Nanobody design against a bacterial DUF7673 domain-containing protein

A tryptophan set in a helix is the most distinctive residue of this site on a bacterial DUF7673 domain-containing protein. The site also takes in nearby loops, a helical lysine and a short strand leading to the acidic end of the chain. Every verdict on binding here comes from a prediction, and the structures too are computed, not measured.

Target sequence: MEDRVRFALEKLLNVAHGDTGQSRRVGNFLLAWWNAGVHGGFDLTDLADLDREICEDIITIFTFIAREETLSYPNAYKPEIIQIIRRWRPHVEID

Starting nanobody: EVQLVESGGGLVKPGGSLRLSCAASGFTVSNFDMAWFRQAPGKEREFVSAIQSDGLILYARSVKGRFTISRDNAKNSLYLQMNSLRAEDTAVYYCAANDRSRGGGPYNGYRYWGQGTLVTVSS

Modelled complex:
């Protein structure tokens, strides 16, 4: 994962750990990437309710996912993703 | 070639138990993220439980405490022990798998799916 993509991902992770409506929408995006089957998809109209800088970081991640043939998951950030699940998916119980 | 074959479904009374099995071939179950999903007639497919390759387990809130996911590496199989069954648990149950090291699957995050096994909970 190149630095530009990694920096965008780290900024999005920081946003998703917050407690705002934007935090929830970024959480929805990251969890859709992580596992949409468990956590649901991302509503594209949520981009209208996100700050421009956040949308640019999401575009960076979309571009990365779209161009990779394999190995597109953010596996190195699993601990951060688990915290996002706990915050934004109360209907999923982590054992 | 990856294949998943579910078994163990059937008719059971409310309060009863069933154990579903999913025999995997073409990969090692401990190396993949695996899950159970279910689909009732006229409803969308829904998440039931998952076990990740590193052993992390997730449950839908509606089944936690009643259902237990497990795997047996020697038999290369995934299981779902279902206790205290209710009428709303009636569905076709699907085993699903994904190689986390490979790029994206379909919308639901799992690339490989079994054919399903029917569970009917009725008086």
């Amino acid at each position: 994962m190149e630095d530009r993509v990694r920096f965008a991902l780290e900024k999005l992770l920081n946003v998703a750990h917050g407690d705002t409506g934007q935090s929830r929408r970024v959480g929805n995006f990251l969890l859709a990437w992580w596992n949409a089957g468990v956590h649901g998809g991302f509503d594209l109209t949520d981009l209208a309710d996100l700050d421009r800088e956040i949308c640019e970081d999401i575009i960076t991640i979309f571009t990365f996912i779209a161009r990779e043939e394999t190995l597109s998951y953010p596996n190195a950030y699993k601990p951060e993703i688990i915290q996002i699940i706990r915050r934004w998916r109360p209907h999923v119980e982590i054992d | 070639e990856v294949q998943l074959v579910e078994s163990g479904g059937g008719l059971v009374k409310p309060g009863g138990s069933l154990r579903l099995s999913c025999a995997a071939s073409g990969f090692t179950v401990s190396n993949f993220d695996m899950a159970w999903f279910r689909q009732a007639p006229g409803k969308e497919r829904e998440f039931v439980s998952a076990i990740q390759s590193d052993g992390l387990i997730l449950y839908a809130r509606s089944v936690k405490g009643r259902f237990t996911i497990s795997r047996d590496n020697a038999k290369n199989s995934l299981y779902l022990q279902m206790n205290s069954l209710r009428a709303e648990d009636t569905a076709v149950y699907y085993c699903a798998a994904n190689d986390r090291s490979r790029g994206g699957g379909p919308y639901n995050g799992y690339r490989y799916w079994g054919q399903g096994t029917l569970v009917t909970v009725s008086s």

Numbering is sequential along each chain, with no antibody scheme. Mutations are always in the binder, and each round is compared with the baseline, the best design so far. At the start, CDR2 pairs backbone to backbone with target Glu93 and Asp95, while CDR3 lies against target Trp34, Asn35, Gly37 and Tyr73.

1. Q52E+S101F+R102Y+G109N changes Gln52, which hydrogen-bonds to target Lys78, and three CDR3 residues that only graze the target. Taken as a set, the mutations appear binding-neutral in the prediction, and the baseline stays. Glu52 forms a salt bridge with Lys78, but neither new aromatic ring finds a lasting partner, and Asn109 remains peripheral.

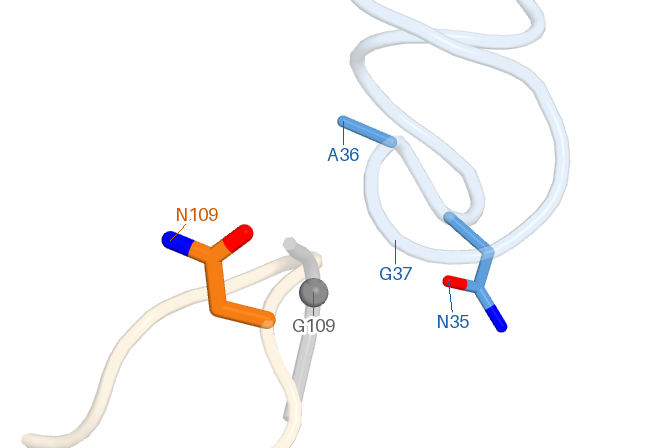
G109N beside target Asn35, Ala36 and Gly37, with the old side chain gray, the new one orange and target residues blue. Only one of the repeated predictions is pictured each time, with dashes for its possible hydrogen bonds; only those that persist from model to model count as bonds in the text.

2. Y59H+G104V+N108S+Y110L replaces Tyr59, paired with target Glu93; Gly104, near target Tyr73; Asn108, backbone-bonded to target Gly37; and Tyr110, against target Asn35 and Val38. The computed verdict is detrimental. His59 keeps the pairing and hydrogen-bonds to target Asp95, but Ser108 and Leu110 lose their predecessors' contacts. Those CDR3 losses are the likeliest cause.

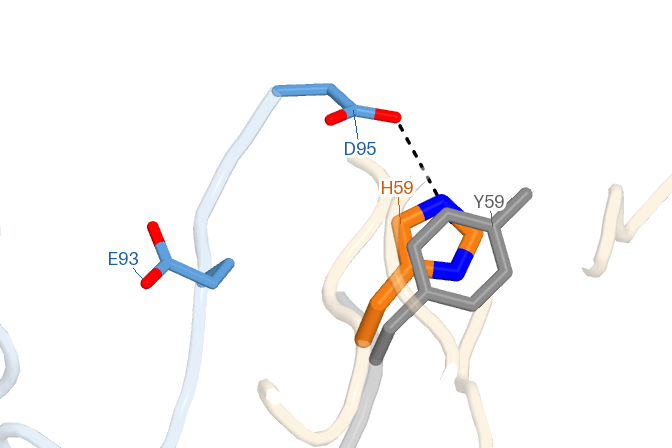
Y59H beside target Glu93 and Asp95.

3. R100K+Y107F+N108G+G109Y includes Arg100, which hydrogen-bonds to the backbone of target Trp34 and rests against Trp34, Tyr73 and Asn75. Asn108 holds target Gly37, while the other two make little or no contact. If the binder takes on these mutations, its predicted engagement is severely impaired. The variant cannot be placed reliably on the target, so no contacts explain the result.

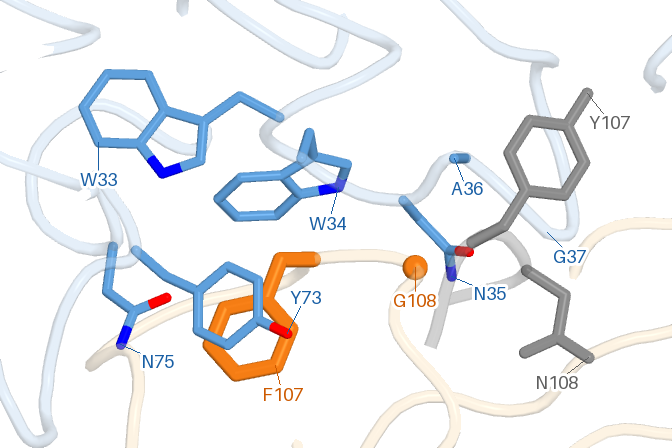
N108G and Y107F laid onto the earlier design's pose, near target Trp34, Asn35, Gly37 and Tyr73.

4. R100K+S101T+N108I alters Arg100 at target Trp34, Ser101 at the edge of target Leu71, and Asn108 at target Gly37. Modelled engagement wanes. Lys100 has no stable partner, Ile108 only brushes target Trp33, and two CDR2 contacts lapse. Lysine keeps the charge but lacks arginine's flat, hydrogen-bonding guanidinium, which may matter here, though its effect is not isolated.

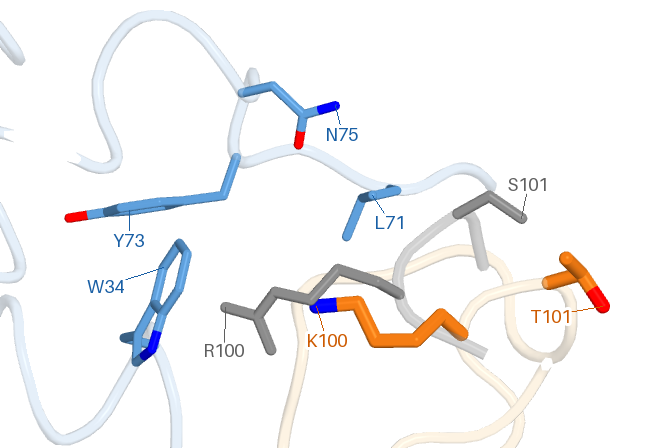
R100K and S101T beside target Trp34, Leu71, Tyr73 and Asn75.

5. I57R+Y59W+Y107W changes Ile57 and Tyr59, which pair with the backbone of target Asp95 and Glu93 respectively, and Tyr107, which has no regular partner. Taken together, the mutations are predicted to favor binding, and this becomes the baseline. Both backbone bonds survive, Arg57 adds a salt bridge to Asp95, and Trp59 lies against both acids. Trp107 makes no lasting contact. A better match to the acidic tail is plausible, but no one mutation can be credited.

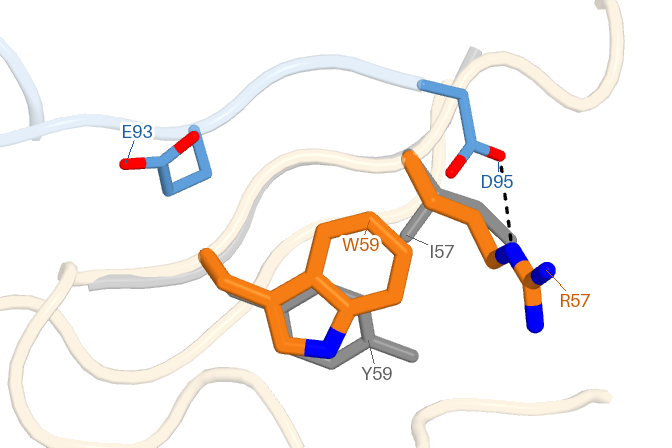
Y59W and I57R beside target Glu93 and Asp95.

6. W59Y+N98F+N108G+R111Q replaces Trp59 on the acidic tail, Asn98 at the fringe of target Tyr73, Asn108 on target Gly37, and the unengaged Arg111. The computed verdict is beneficial, and all four carry forward. Phe98 settles against target Asn35 and Tyr73, while Gly108 touches only lightly. Binder Lys64 gains a salt bridge to target Asp95. The new ring probably covers surface that asparagine leaves open, although the other mutations may contribute.

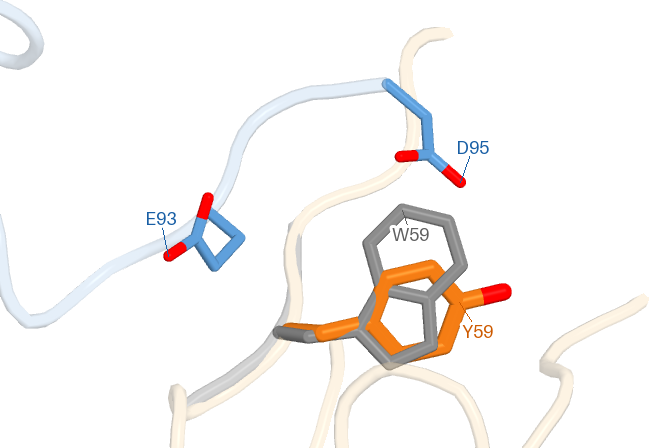
W59Y beside target Glu93 and Asp95.

7. P106S changes a CDR3 proline that has no consistent contact with the target. With this mutation, engagement is expected to be enhanced, and the variant becomes the baseline. Ser106 also stays clear, but binder Gly103 gains a backbone bond to target Leu71, Arg100 one to target Asn75, and Leu58 regains target Ile94. Removing proline's backbone restraint may let the loop fit more closely.

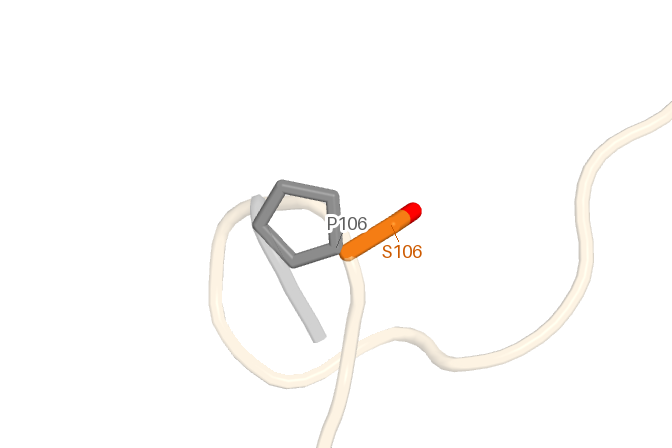
P106S, with no target residue close enough to be drawn.

8. Y110G removes a side chain that both hydrogen-bonds to and leans on target Asn35. Taken on its own, it appears to strongly disfavor predicted binding. Gly110 holds nothing, binder Phe98 loses target Tyr73, and Arg100 loses its backbone bond to target Asn75. The tyrosine probably braces the surrounding loop as well as making its own contacts.

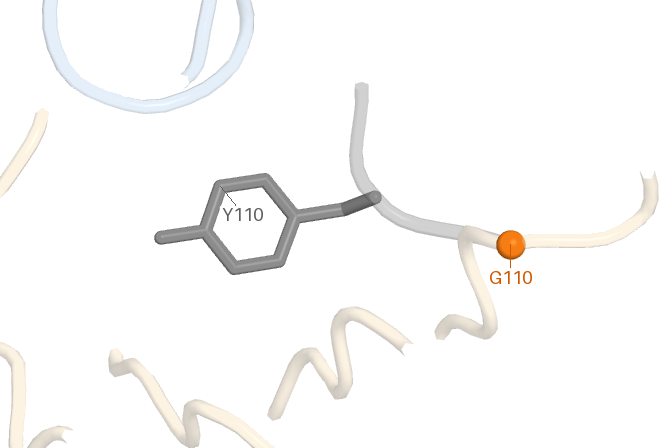
Y110G with the old binder laid onto the new pose and no target residue close enough to be drawn.

9. Y59H replaces the tyrosine that pairs with the backbone of target Glu93 and rests on Asp95. The computed verdict is inconsequential, and the baseline keeps tyrosine. His59 retains the pairing and hydrogen-bonds to Asp95, while binder Lys64 moves its salt bridge from Asp95 to Glu93. This looks like an even trade, and it suggests that the loss in round 2 comes from CDR3.

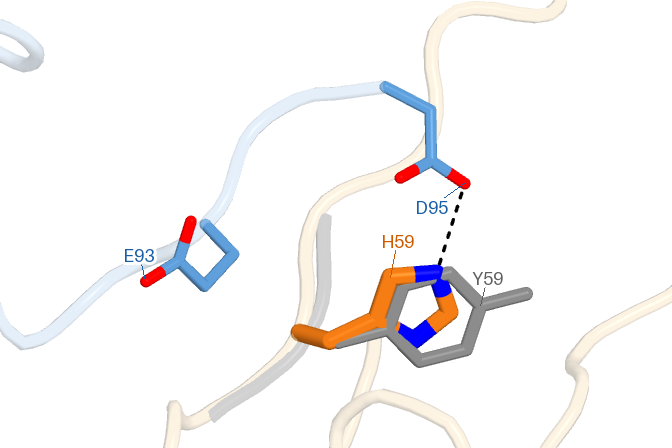
Y59H beside target Glu93 and Asp95.

10. R57I+F98N+W107F+Q111R changes Arg57 on target Asp95, Phe98 on target Asn35 and Tyr73, the unengaged Gln111, and Trp107, which in this baseline lies on target Gly37. If the binder takes these on, predicted engagement is greatly impaired. Ile57 lacks the salt bridge, Asn98 trades packing for a hydrogen bond to Tyr73, and Phe107 moves to target Ile65 and Leu71. Binder Gly103 loses its bond to Leu71, so a rearranged CDR3 may be part of the cost.

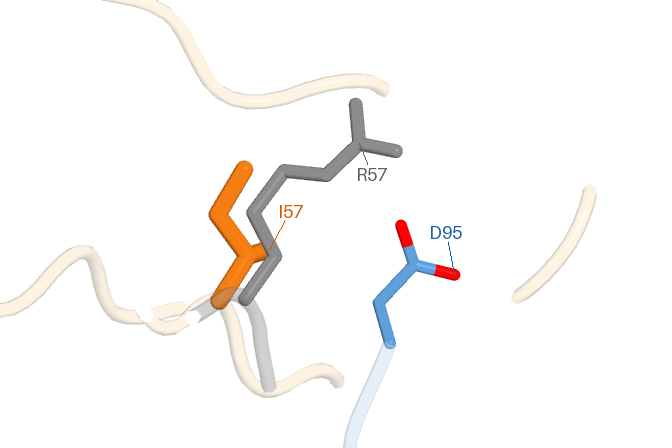
R57I beside target Asp95.

11. Q52N+R57I+F98N+R100K alters the partners of target Lys78, Asp95, Tyr73 and Trp34, in that order. Modelled engagement falls sharply. The binder shifts on the target, Asn52 and Lys100 make only glancing contact, Asn98 disengages, and binder Leu56 leaves target Ile82 and Ile94. Losing several anchors at once probably unseats it, and their shares cannot be separated.

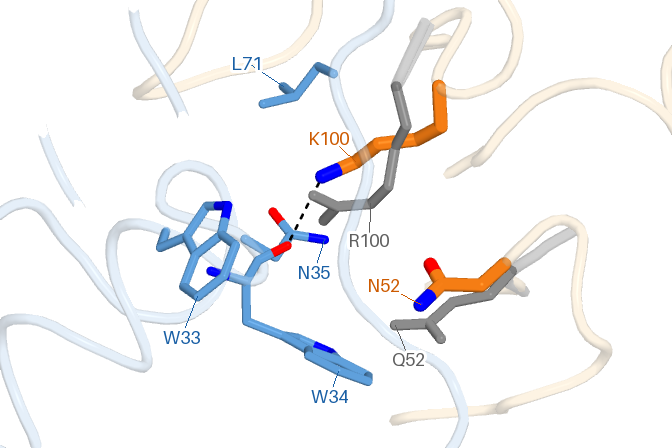
R100K and Q52N with the old binder laid onto the new pose, near target Trp33, Trp34, Asn35 and Leu71.

12. R57I+F98R+G103S+W107Y replaces Arg57 on target Asp95, Phe98 on target Asn35 and Tyr73, Gly103 on target Leu71, and Trp107 on target Gly37. As a group, they are predicted to strongly disfavor binding. Arg98 keeps Asn35 and bonds to the backbone of target Trp34, but no longer covers Tyr73. Ser103 and Tyr107 merely skim the old partners. The new polar contact seems a poor return for the lost fit.

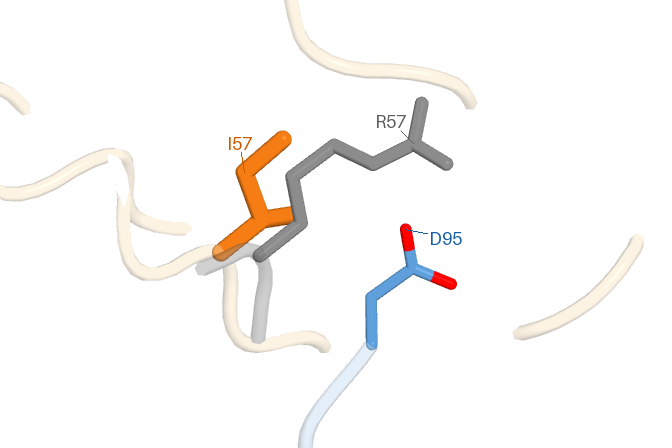
R57I beside target Asp95.

13. F98N takes away the ring lying against target Asn35 and Tyr73. The computed verdict is detrimental. Asn98 scarcely reaches Tyr73, and a new hydrogen bond from binder Arg100 to target Asn75 does not compensate. This single mutation isolates a benefit of Phe98, most likely its broad packing surface, and supports its part in round 6.

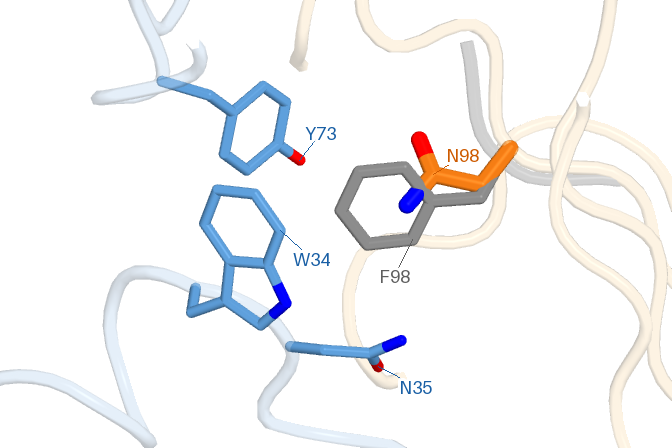
F98N beside target Trp34, Asn35 and Tyr73.

14. N31D+Q52E+R57I changes the unengaged Asn31 of CDR1, Gln52 on target Lys78, and Arg57 on target Asp95. With these mutations, engagement is expected to be preserved, and the baseline stays. Glu52 forms a salt bridge with Lys78, while Ile57 loses the one with Asp95 but keeps the backbone bond. Either the charge at 57 matters little, or the new bridge offsets its loss.

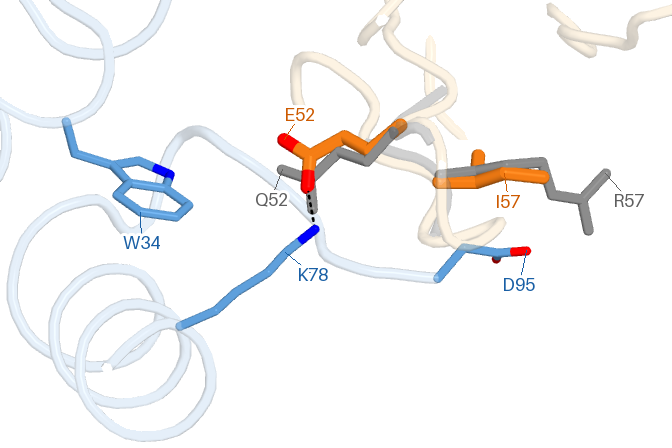
R57I and Q52E beside target Trp34, Lys78 and Asp95.

15. L58I+G103A+G108T changes Leu58, which covers target Val92 and Ile94, and two glycines that in this baseline bond to the backbone of target Leu71 and Gly37. Modelled engagement drops steeply. Ile58 keeps only Val92, both backbone bonds disappear, and binder Trp107 leaves Gly37. The added side chains may crowd the loop or alter its bends, though the branching of Ile58 could also contribute.

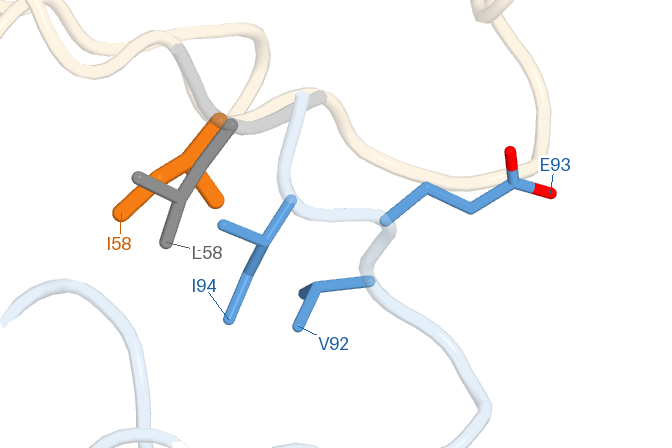
L58I beside target Val92, Glu93 and Ile94.

16. Y59N shortens the residue that pairs with target Glu93 and rests on Asp95. Taken on its own, it appears binding-neutral in the prediction and is not carried forward. Asn59 gives up the packing and keeps the backbone bond. Tyrosine, tryptophan, histidine and asparagine all make that bond, which suggests the main chain does most of the work here.

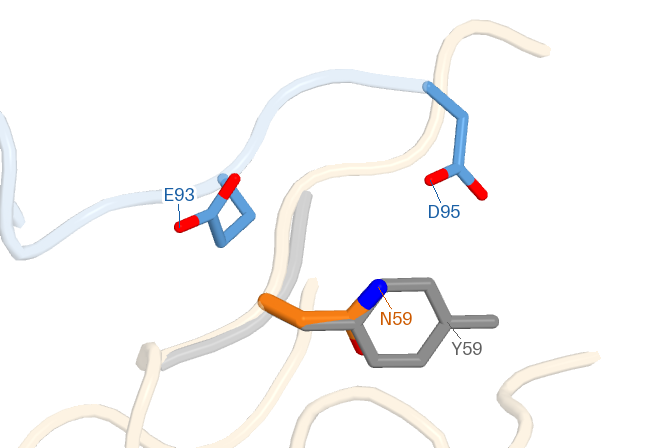
Y59N beside target Glu93 and Asp95.

17. R100Q replaces the arginine that lies against target Trp34 and Asn75 and hydrogen-bonds to both. The computed verdict is strongly detrimental. Gln100 finds no stable partner, and binder Phe98, Gly103 and Trp107 each lose a contact. Since lysine also fails to hold this spot in rounds 4 and 11, arginine's reach and guanidinium seem to matter beyond charge or polarity alone.

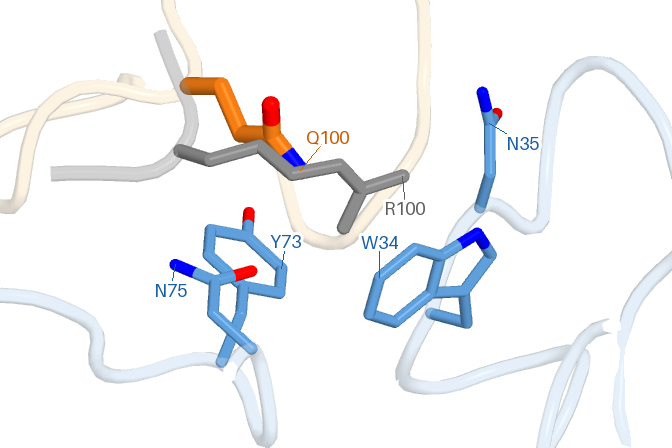
R100Q beside target Trp34, Asn35, Tyr73 and Asn75.

18. R57I+F98N+G108N changes Arg57 on target Asp95, Phe98 on target Asn35 and Tyr73, and Gly108 on target Gly37. If the binder takes these on, predicted engagement is severely impaired. Asn108 keeps the backbone bond, but the salt bridge at 57, the packing at 98 and binder Trp107's contact with Gly37 are lost. The drop exceeds that of F98N alone, so one or both of the other mutations probably add to it.

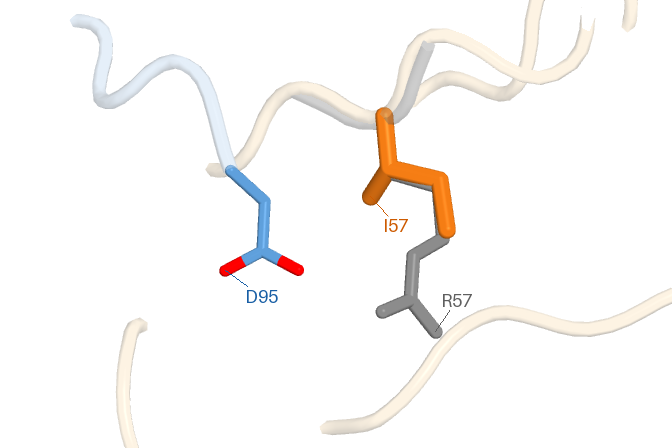
R57I beside target Asp95.

The best design overall is the baseline from round 7, which carries I57R+N98F+P106S+Y107W+N108G+R111Q. It is predicted to bind far better than the starting nanobody, and its interface is modelled with confidence.

Final sequence: EVQLVESGGGLVKPGGSLRLSCAASGFTVSNFDMAWFRQAPGKEREFVSAIQSDGLRLYARSVKGRFTISRDNAKNSLYLQMNSLRAEDTAVYYCAAFDRSRGGGSWGGYQYWGQGTLVTVSS

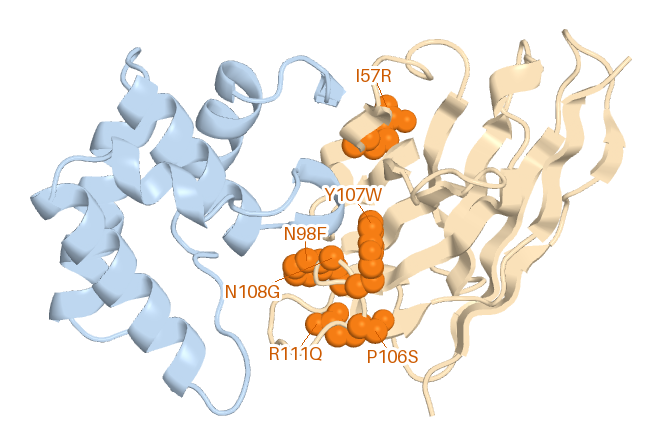
The whole final complex, with the target pale blue, the binder pale orange and side chains that differ from the start as orange spheres.

The predictions favor a binder whose CDR3 fits closely around target Trp34, Asn35 and Tyr73. Single mutations support three side chains there: arginine at 100 to bond to the Trp34 backbone, tyrosine at 110 against Asn35, and phenylalanine at 98 across Asn35 and Tyr73. Serine is favored over proline at 106, apparently through loop shape. Glycine at 103 and 108 and tryptophan at 107 suit the approach to target Leu71 and Gly37, although that evidence comes only from combined mutations.

Along the target's terminal strand, the favored design keeps backbone pairing through binder positions 57, 59 and 61, with leucines at 56 and 58 covering target Ile82, Val92 and Ile94. Position 59 accepts varied side chains. Arginine at 57 complements target Asp95, without a separately established benefit, and either glutamine or glutamate at 52 can join binder Asp54 at target Lys78. The predictions argue against replacing Arg100, removing the rings at 98 or 110, or giving up close CDR3 packing for an extra hydrogen bond.